Interviewer: A negatively charged aspartate sits in a short target loop, between an isoleucine and a glutamine. It belongs to cytidine deaminase from Flavobacteriales, and the binder is a nanobody.

The target sequence is MKKKEINLKFSQGILSEIDQCDQELVNNAIASLKDAYAPYSGFQVGASILLENGEIINGSNQENVAYPSGLCAERVAIFYASSNYPNIRIVKMAISVQAVDFNINDVISPCGACRQVMAEYEENQNHPIQIILHSPNNDILIVDRVQDLLPFMFKSPHLKKH

The starting nanobody is QVQLVESGGGLVQAGGSLRLSCAASESIPDILSMGWFRQAPGPEREFVATIYTDESYRYYRNSVKGRFTISRDNAKNTVYLQMNNMKPEDTAVYYCAASNRLTSDKPERYDYWGQGTQVTVSS

This is the structural model for those sequences.
């Protein structure tokens, strides 16, 4: 068995310390929190995508009484971006969170399903998507690509038939 | 050691144009961002523009937006700053910078710096 390593690079800090273009994107994600439909969990997520052409696409989580029918903010934003701008690469995504019933003290990462969706689109565009994670106390975590959140993504060339 | 070398500075009249170039002395591995900063009399370097090295993203200081254009020549490891409709307040020493991170306007996030080139805009 050969031992191998993957090195993950990330930045950590507070909102005021990051680049102004990234602060603007985070503020768009925060503004999207109010549009979340979260009557079942009270957990609100806002997402904001910057496209290569300068367009900004926002999303918020949309829950459903049949929980598997719900959609996270990241998927709302990325599916809209892909449907409406199919040939434009995604440069960055900011994600912010808020909870009705408890205080969030740490940065919250995307769930595994949302990581797989984001990883598919990063792979397809052959260009990294920078991910900026924001918490209510203005803590920030930045990774330079989705693959750093999901280094062994589900993929197979044989499954992509078309 | 990698060095960034700026060129193209000089004297220009208000409303005129200059093009700055920044060449790396050798290939810089893992460089993801290149940009321009400037320093007028005073303690701080002011952000001007940045470009991701794959050209997917450009970001500009608001006061130069629409007047300045940053670009890159992948074949020559060279970054350019086209400065049009120049104003006296653009007078400064312009520094080229490079980072191994995807970044824009925070000078502390840049790892490599050039020596600077003087740009003077006369009224």
């Amino acid at each position: 068995m050969k031992k191998k390593e993957i090195n993950l690079k990330f930045s950590q800090g507070i909102l005021s310390e990051i680049d102004q273009c990234d602060q603007e994107l985070v503020n768009n994600a925060i503004a999207s929190l109010k549009d979340a439909y979260a009557p079942y969990s009270g957990f609100q997520v806002g997402a904001s995508i910057l496209l290569e052409n300068g367009e900004i696409i926002n999303g918020s989580n949309q829950e459903n009484v049949a929980y598997p029918s719900g959609l996270c903010a990241e998927r709302v934003a990325i599916f809209y971006a892909s449907s409406n701008y199919p040939n434009i690469r995604i440069v960055k995504m900011a994600i912010s969170v808020q909870a009705v019933d408890f205080n969030i003290n740490d940065v919250i990462s995307p769930c595994g399903a949302c990581r797989q969706v984001m990883a598919e689109y990063e792979e397809n565009q052959n260009h990294p998507i920078q991910i900026i994670l924001h918490s209510p106390n203005n803590d920030i975590l930045i990774v330079d690509r989705v693959q750093d959140l999901l280094p062994f993504m589900f993929k197979s060339p044989h499954l992509k038939k078309h | 050691q990698v060095q960034l070398v700026e060129s193209g500075g000089g004297l220009v009249q208000a409303g005129g144009s200059l093009r700055l170039s920044c060449a790396a002395s050798e290939s810089i591995p893992d460089i993801l961002s290149m940009g321009w900063f400037r320093q007028a009399p005073g303690p701080e370097r002011e952000f001007v523009a940045t470009i991701y090295t794959d050209e997917s993203y450009r970001y500009y200081r608001n006061s130069v937006k629409g007047r300045f254009t940053i670009s890159r020549d992948n074949a020559k490891n060279t970054v350019y700053l086209q400065m049009n409709n120049m104003k006296p307040e653009d007078t400064a020493v312009y520094y080229c910078a490079a980072s191994n991170r995807l970044t824009s306007d925070k000078p502390e996030r840049y790892d490599y710096w050039g020596q600077g080139t003087q740009v003077t805009v006369s009224s």

How should we read the results?

Designer: Structures and outcomes are all computed, not measured, and binding changes reflect how a prediction rates each variant's interface. Every replacement is in the nanobody, numbered sequentially, and each trial builds on the incumbent, the best design so far.

Interviewer: Suppose we have S to P at position 56 and Y to R at position 59 in CDR2, plus L to R at position 102 in CDR3. Is binding poorer?

Designer: Yes, it is predicted to be poorer. Neither this variant nor the start docks reliably, so contacts cannot say why.

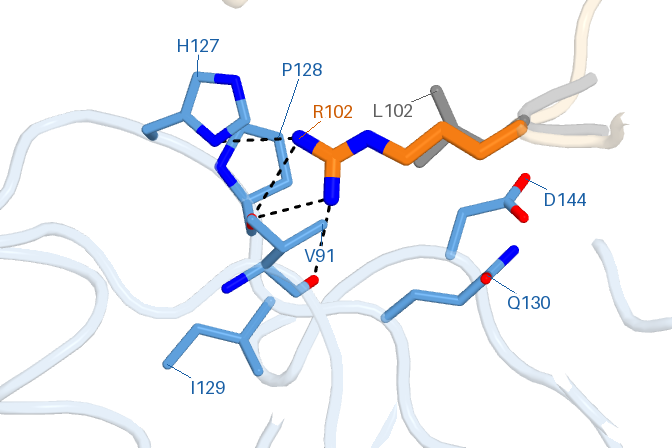
L to R at position 102 near target H127, Q130 and D144, with the old side chain gray, the new one orange and target residues blue. The close-ups each come from a single predicted structure, whose polar contacts are dashed; some don't hold up in repeat predictions, and the text doesn't count them.

Interviewer: Does L to F at position 102 retain, exceed or fall short of the incumbent's binding?

Designer: It falls short in the prediction. The larger, aromatic side chain leaves the placement uncertain, with no contacts to interpret.

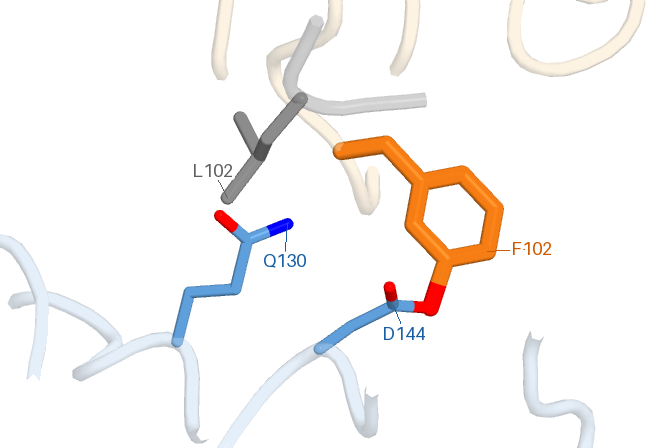
L to F at position 102, with target Q130 and D144.

Interviewer: Characterise T to R at position 103 with R to H at position 109, both in CDR3.

Designer: Impaired predicted binding, again without a trustworthy pose to explain it. The start remains the incumbent.

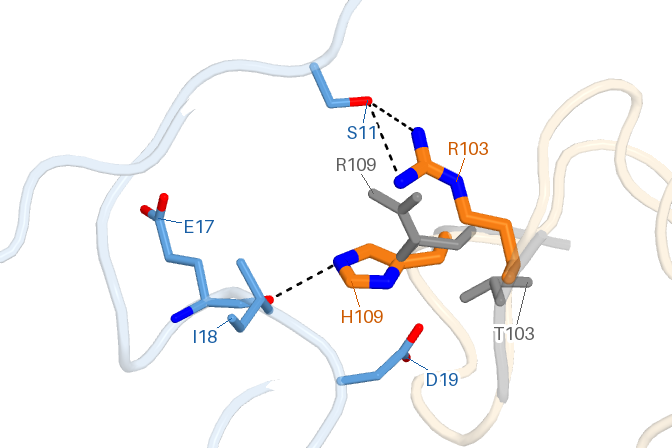
T to R at position 103 and R to H at position 109, with target S11, E17, I18 and D19.

Interviewer: Suppose CDR2 has D to G at position 54. Is the binder poorer?

Designer: No, it is predicted to be far better, and becomes the incumbent. A defined pose emerges, with the glycine backbone hydrogen bonding to target R89. Removing the side chain may let the loop bend or approach more closely.

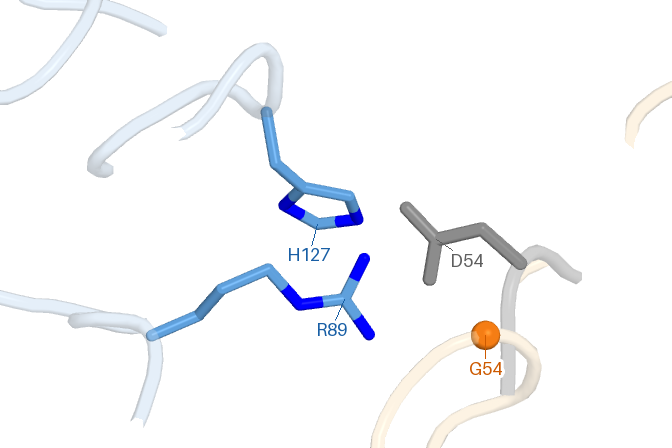
D to G at position 54, with target R89 and H127.

Interviewer: How does R to T at position 101, in CDR3, compare with the incumbent?

Designer: Its computed binding falls short. The arginine grazes target S11, whereas threonine makes no lasting contact. Binder L102 trades packing against target K92 for a backbone hydrogen bond, and binder E55 stops packing against target E52 and V91. The cost may lie in those indirect shifts.

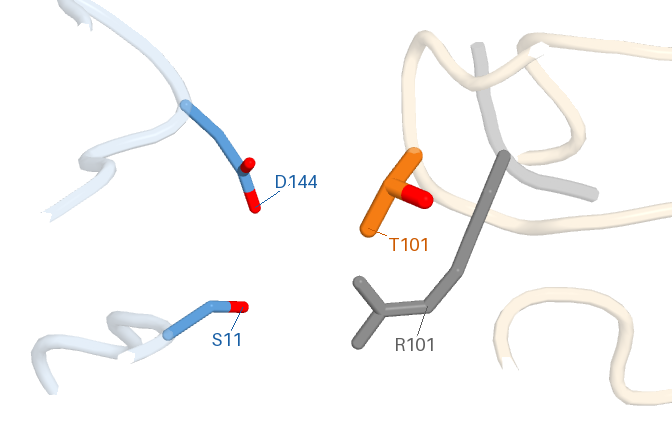
R to T at position 101, with target S11 and D144.

Interviewer: Characterise Y to E at position 52, R to Y at position 101 and D to L at position 105.

Designer: Greatly impaired predicted binding, and the pose dissolves. In CDR2, the incumbent's Y52 lies against target V91 and K92, hydrogen bonding to the lysine. In CDR3, its D105 nestles against target D19 and Q20, bonding to the Q20 backbone. Losing either could outweigh losing R101's light touch, but none is tested alone.

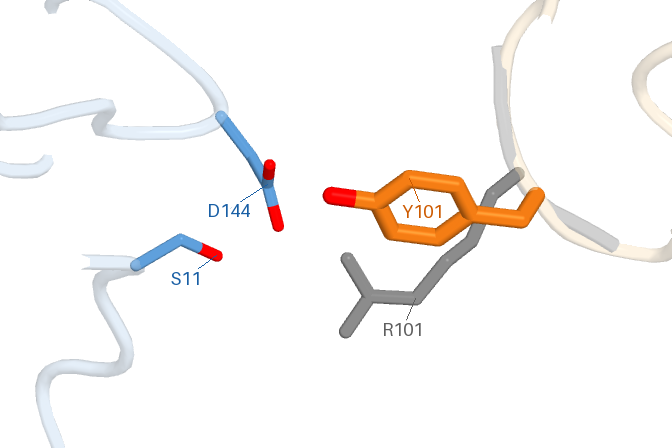
R to Y at position 101, laid onto the earlier design's pose, with target S11 and D144.

Interviewer: Suppose CDR3 has T to N at position 103 and K to R at position 106. Is binding poorer?

Designer: Yes, far poorer in the model, with no reliable placement. Binder T103 hydrogen bonds to target D19, and K106 rests against it. Polarity and charge are preserved, which suggests that shape matters here.

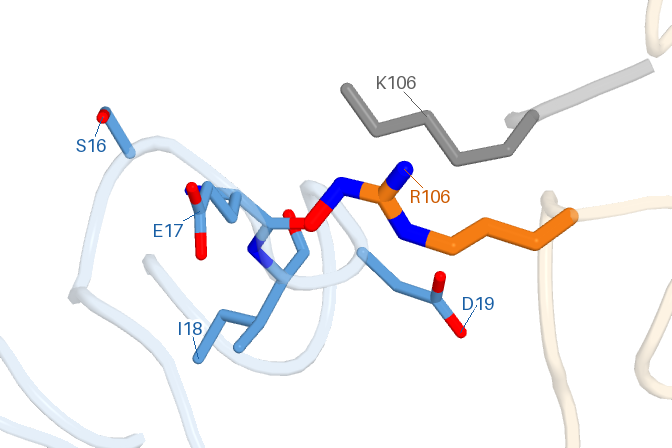
K to R at position 106, with target E17, I18 and D19.

Interviewer: Does T to I at position 53, in CDR2, with K to L at position 106 match the incumbent?

Designer: It exceeds it in predicted binding, and both replacements are kept. Neither residue at 53 touches the target consistently. Leucine keeps the lysine's contact with target D19, adds a backbone hydrogen bond to it, and reaches target I18. That hydrophobic pairing plausibly helps, though the credit cannot be divided.

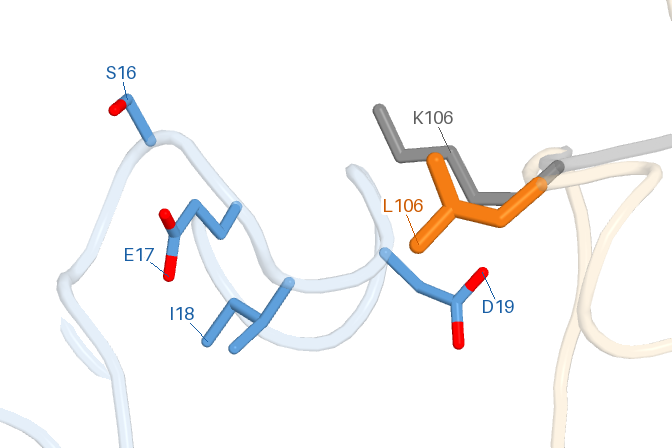
K to L at position 106, with target E17, I18 and D19.

Interviewer: Characterise E to V at position 55, in CDR2.

Designer: Improved predicted binding, giving a new incumbent. The glutamate touches target E52 and V91 and hydrogen bonds to H127; valine fits against E52, R89 and H127. Removing an acid beside another acid probably helps. Binder I53 and S56 gain backbone hydrogen bonds to target H127 and E52 respectively, and CDR1's L32 reaches target P128, although binder Y59 leaves target Q20 and E24.

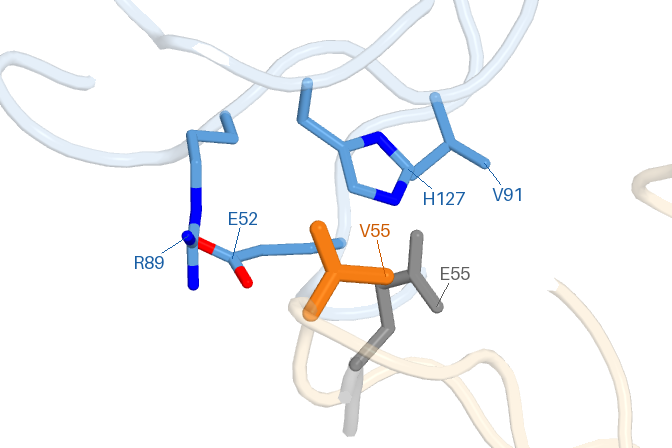
E to V at position 55, with target E52, R89, V91 and H127.

Interviewer: Suppose we combine I to V at position 53, Y to W at position 57 and L to R at position 102. Is the binder poorer?

Designer: Yes, it is expected to be. Position 53 loses its bond to target H127. In CDR2, tyrosine 57 covers target L50, E52 and G54 and pairs backbones with E52; tryptophan, perhaps too bulky, keeps only L50. Arginine 102 bonds to target H127 but gives up leucine's packing and its backbone bonds to target K92 and Q130. Binder L32 and V55 also lose contacts.

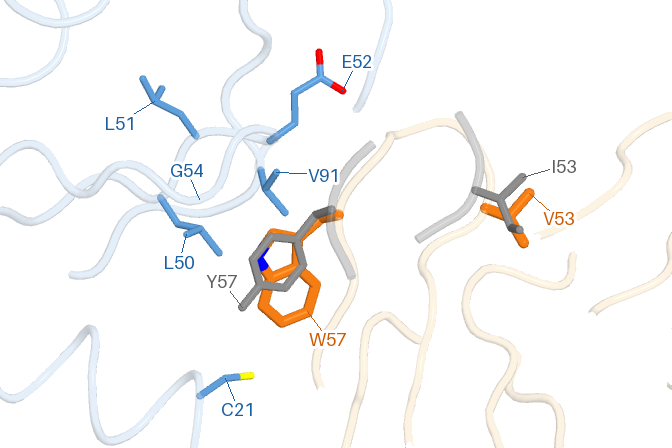
Y to W at position 57 and I to V at position 53, with target L50, E52, G54 and V91.

Interviewer: Where does S to T at position 56, with Y to F at position 57 and R to T at position 101, stand against the incumbent?

Designer: Above it in predicted binding, so all three carry forward, including one that hurt alone earlier. They preserve their predecessors' contacts: T56 hydrogen bonds to target E52, F57 covers the same patch without a hydroxyl, and T101 touches target D144. Binder V55 gains target V91, while binder R109 loses a salt bridge to target D19. These contacts do not clearly explain the gain.

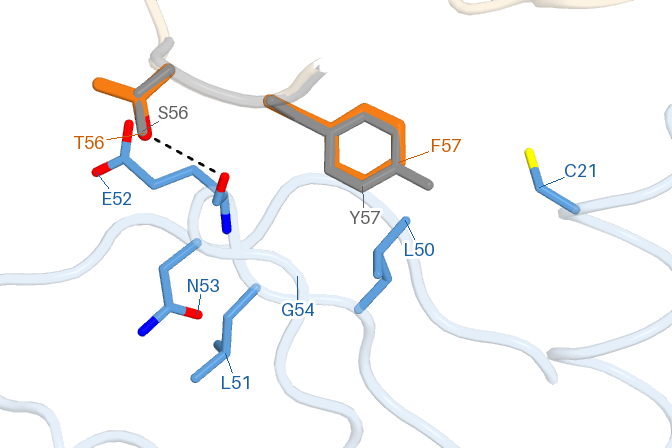
S to T at position 56 and Y to F at position 57, with target L50, E52 and G54.

Interviewer: Characterise Y to I at position 52, Y to M at position 59 and D to Q at position 105.

Designer: Severely impaired predicted binding, with no dependable pose. Gone are binder Y52's hold on target V91 and K92, Y59's contact with target C21, and D105's bonds to target D19 and Q20. Removing the like charge beside D19 does not rescue this combination.

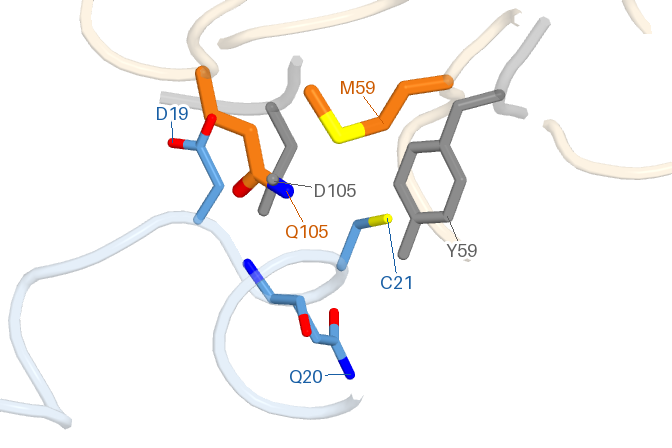
Y to M at position 59 and D to Q at position 105, with target D19, Q20 and C21.

Interviewer: Suppose we have I to S at position 53, T to S at position 103 and R to F at position 109. Is binding poorer?

Designer: Yes, predicted binding is much poorer. Serine 53 keeps the backbone bond to target H127, but serine 103 loses the hydrogen bond to target D19. Phenylalanine settles against target I18 and D19, where arginine only skims S11, Q130 and I142. Binder S104 and D105 gain contacts, while L102 loses its bond to target Q130. The lost bonds may matter more than the additions.

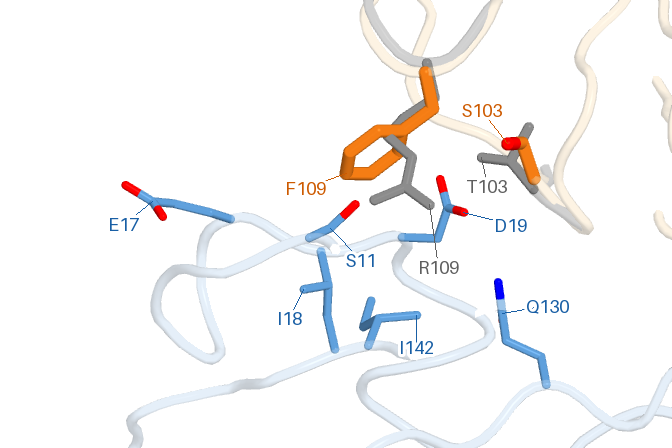
T to S at position 103 and R to F at position 109, with target I18, D19, Q130 and I142.

Interviewer: Does Y to D at position 52 with I to F at position 53 retain the incumbent's binding?

Designer: It falls far short in the prediction, and docking becomes uncertain. The contacts with target V91, K92 and H127 no longer hold. Aspartate could complement the lysine's charge, but presumably cannot replace the ring's packing; the bulkier phenylalanine may also contribute.

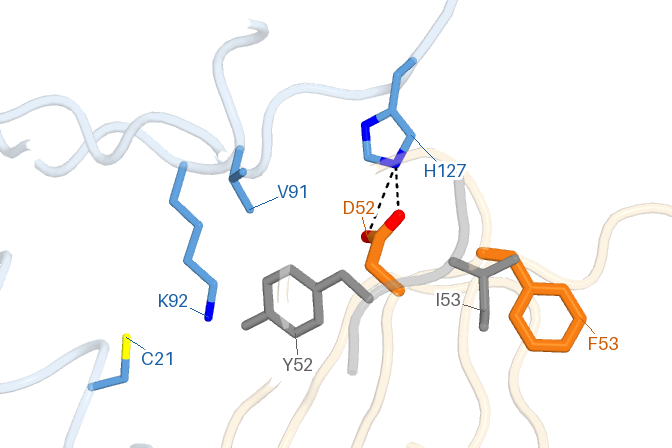
Y to D at position 52 and I to F at position 53, with target V91, K92 and H127.

Interviewer: Characterise Y to K at position 59, in CDR2.

Designer: Impaired predicted binding. Tyrosine rests against target C21, while lysine only brushes it. A flexible, charged chain probably covers that cysteine less well than a ring.

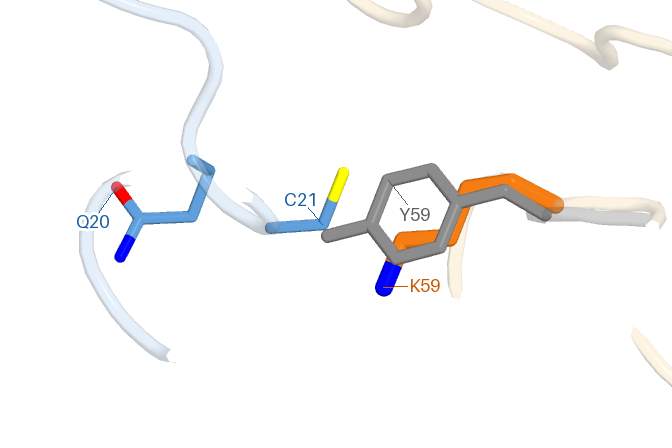
Y to K at position 59, with target Q20 and C21.

Interviewer: Which design is best overall?

Designer: The incumbent carrying I53, G54, V55, T56, F57, T101 and L106, with a confident modelled interface and far better predicted binding than the start.

Its sequence is QVQLVESGGGLVQAGGSLRLSCAASESIPDILSMGWFRQAPGPEREFVATIYIGVTFRYYRNSVKGRFTISRDNAKNTVYLQMNNMKPEDTAVYYCAASNTLTSDLPERYDYWGQGTQVTVSS

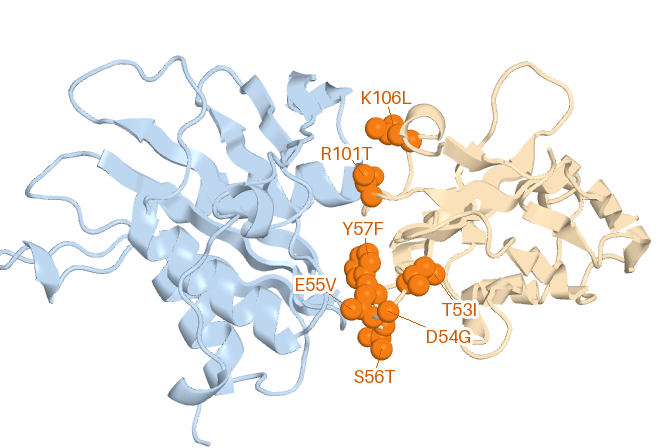
The whole final complex, target pale blue and binder pale orange, with side chains that differ from the start as orange spheres.

Interviewer: What does this target want from a binder?

Designer: The predictions favor two gripping loops. In CDR2, they favor tyrosine at 52 against target V91 and K92, glycine at 54 beside R89, and a small hydrophobic residue at 55. A hydroxyl at 56 and a six-membered ring at 57 engage target E52, and tyrosine at 59 covers C21.

In CDR3, they favor leucine at 102 by target H127 and Q130, then T103, S104, D105 and L106 wrapped around target D19, largely through backbone hydrogen bonds.

They disfavor acids at binder positions 54 and 55, and lysine at 59. Every variant replacing Y52, L102, T103 or D105 also fares worse, though mostly alongside other replacements, so those are best left in place.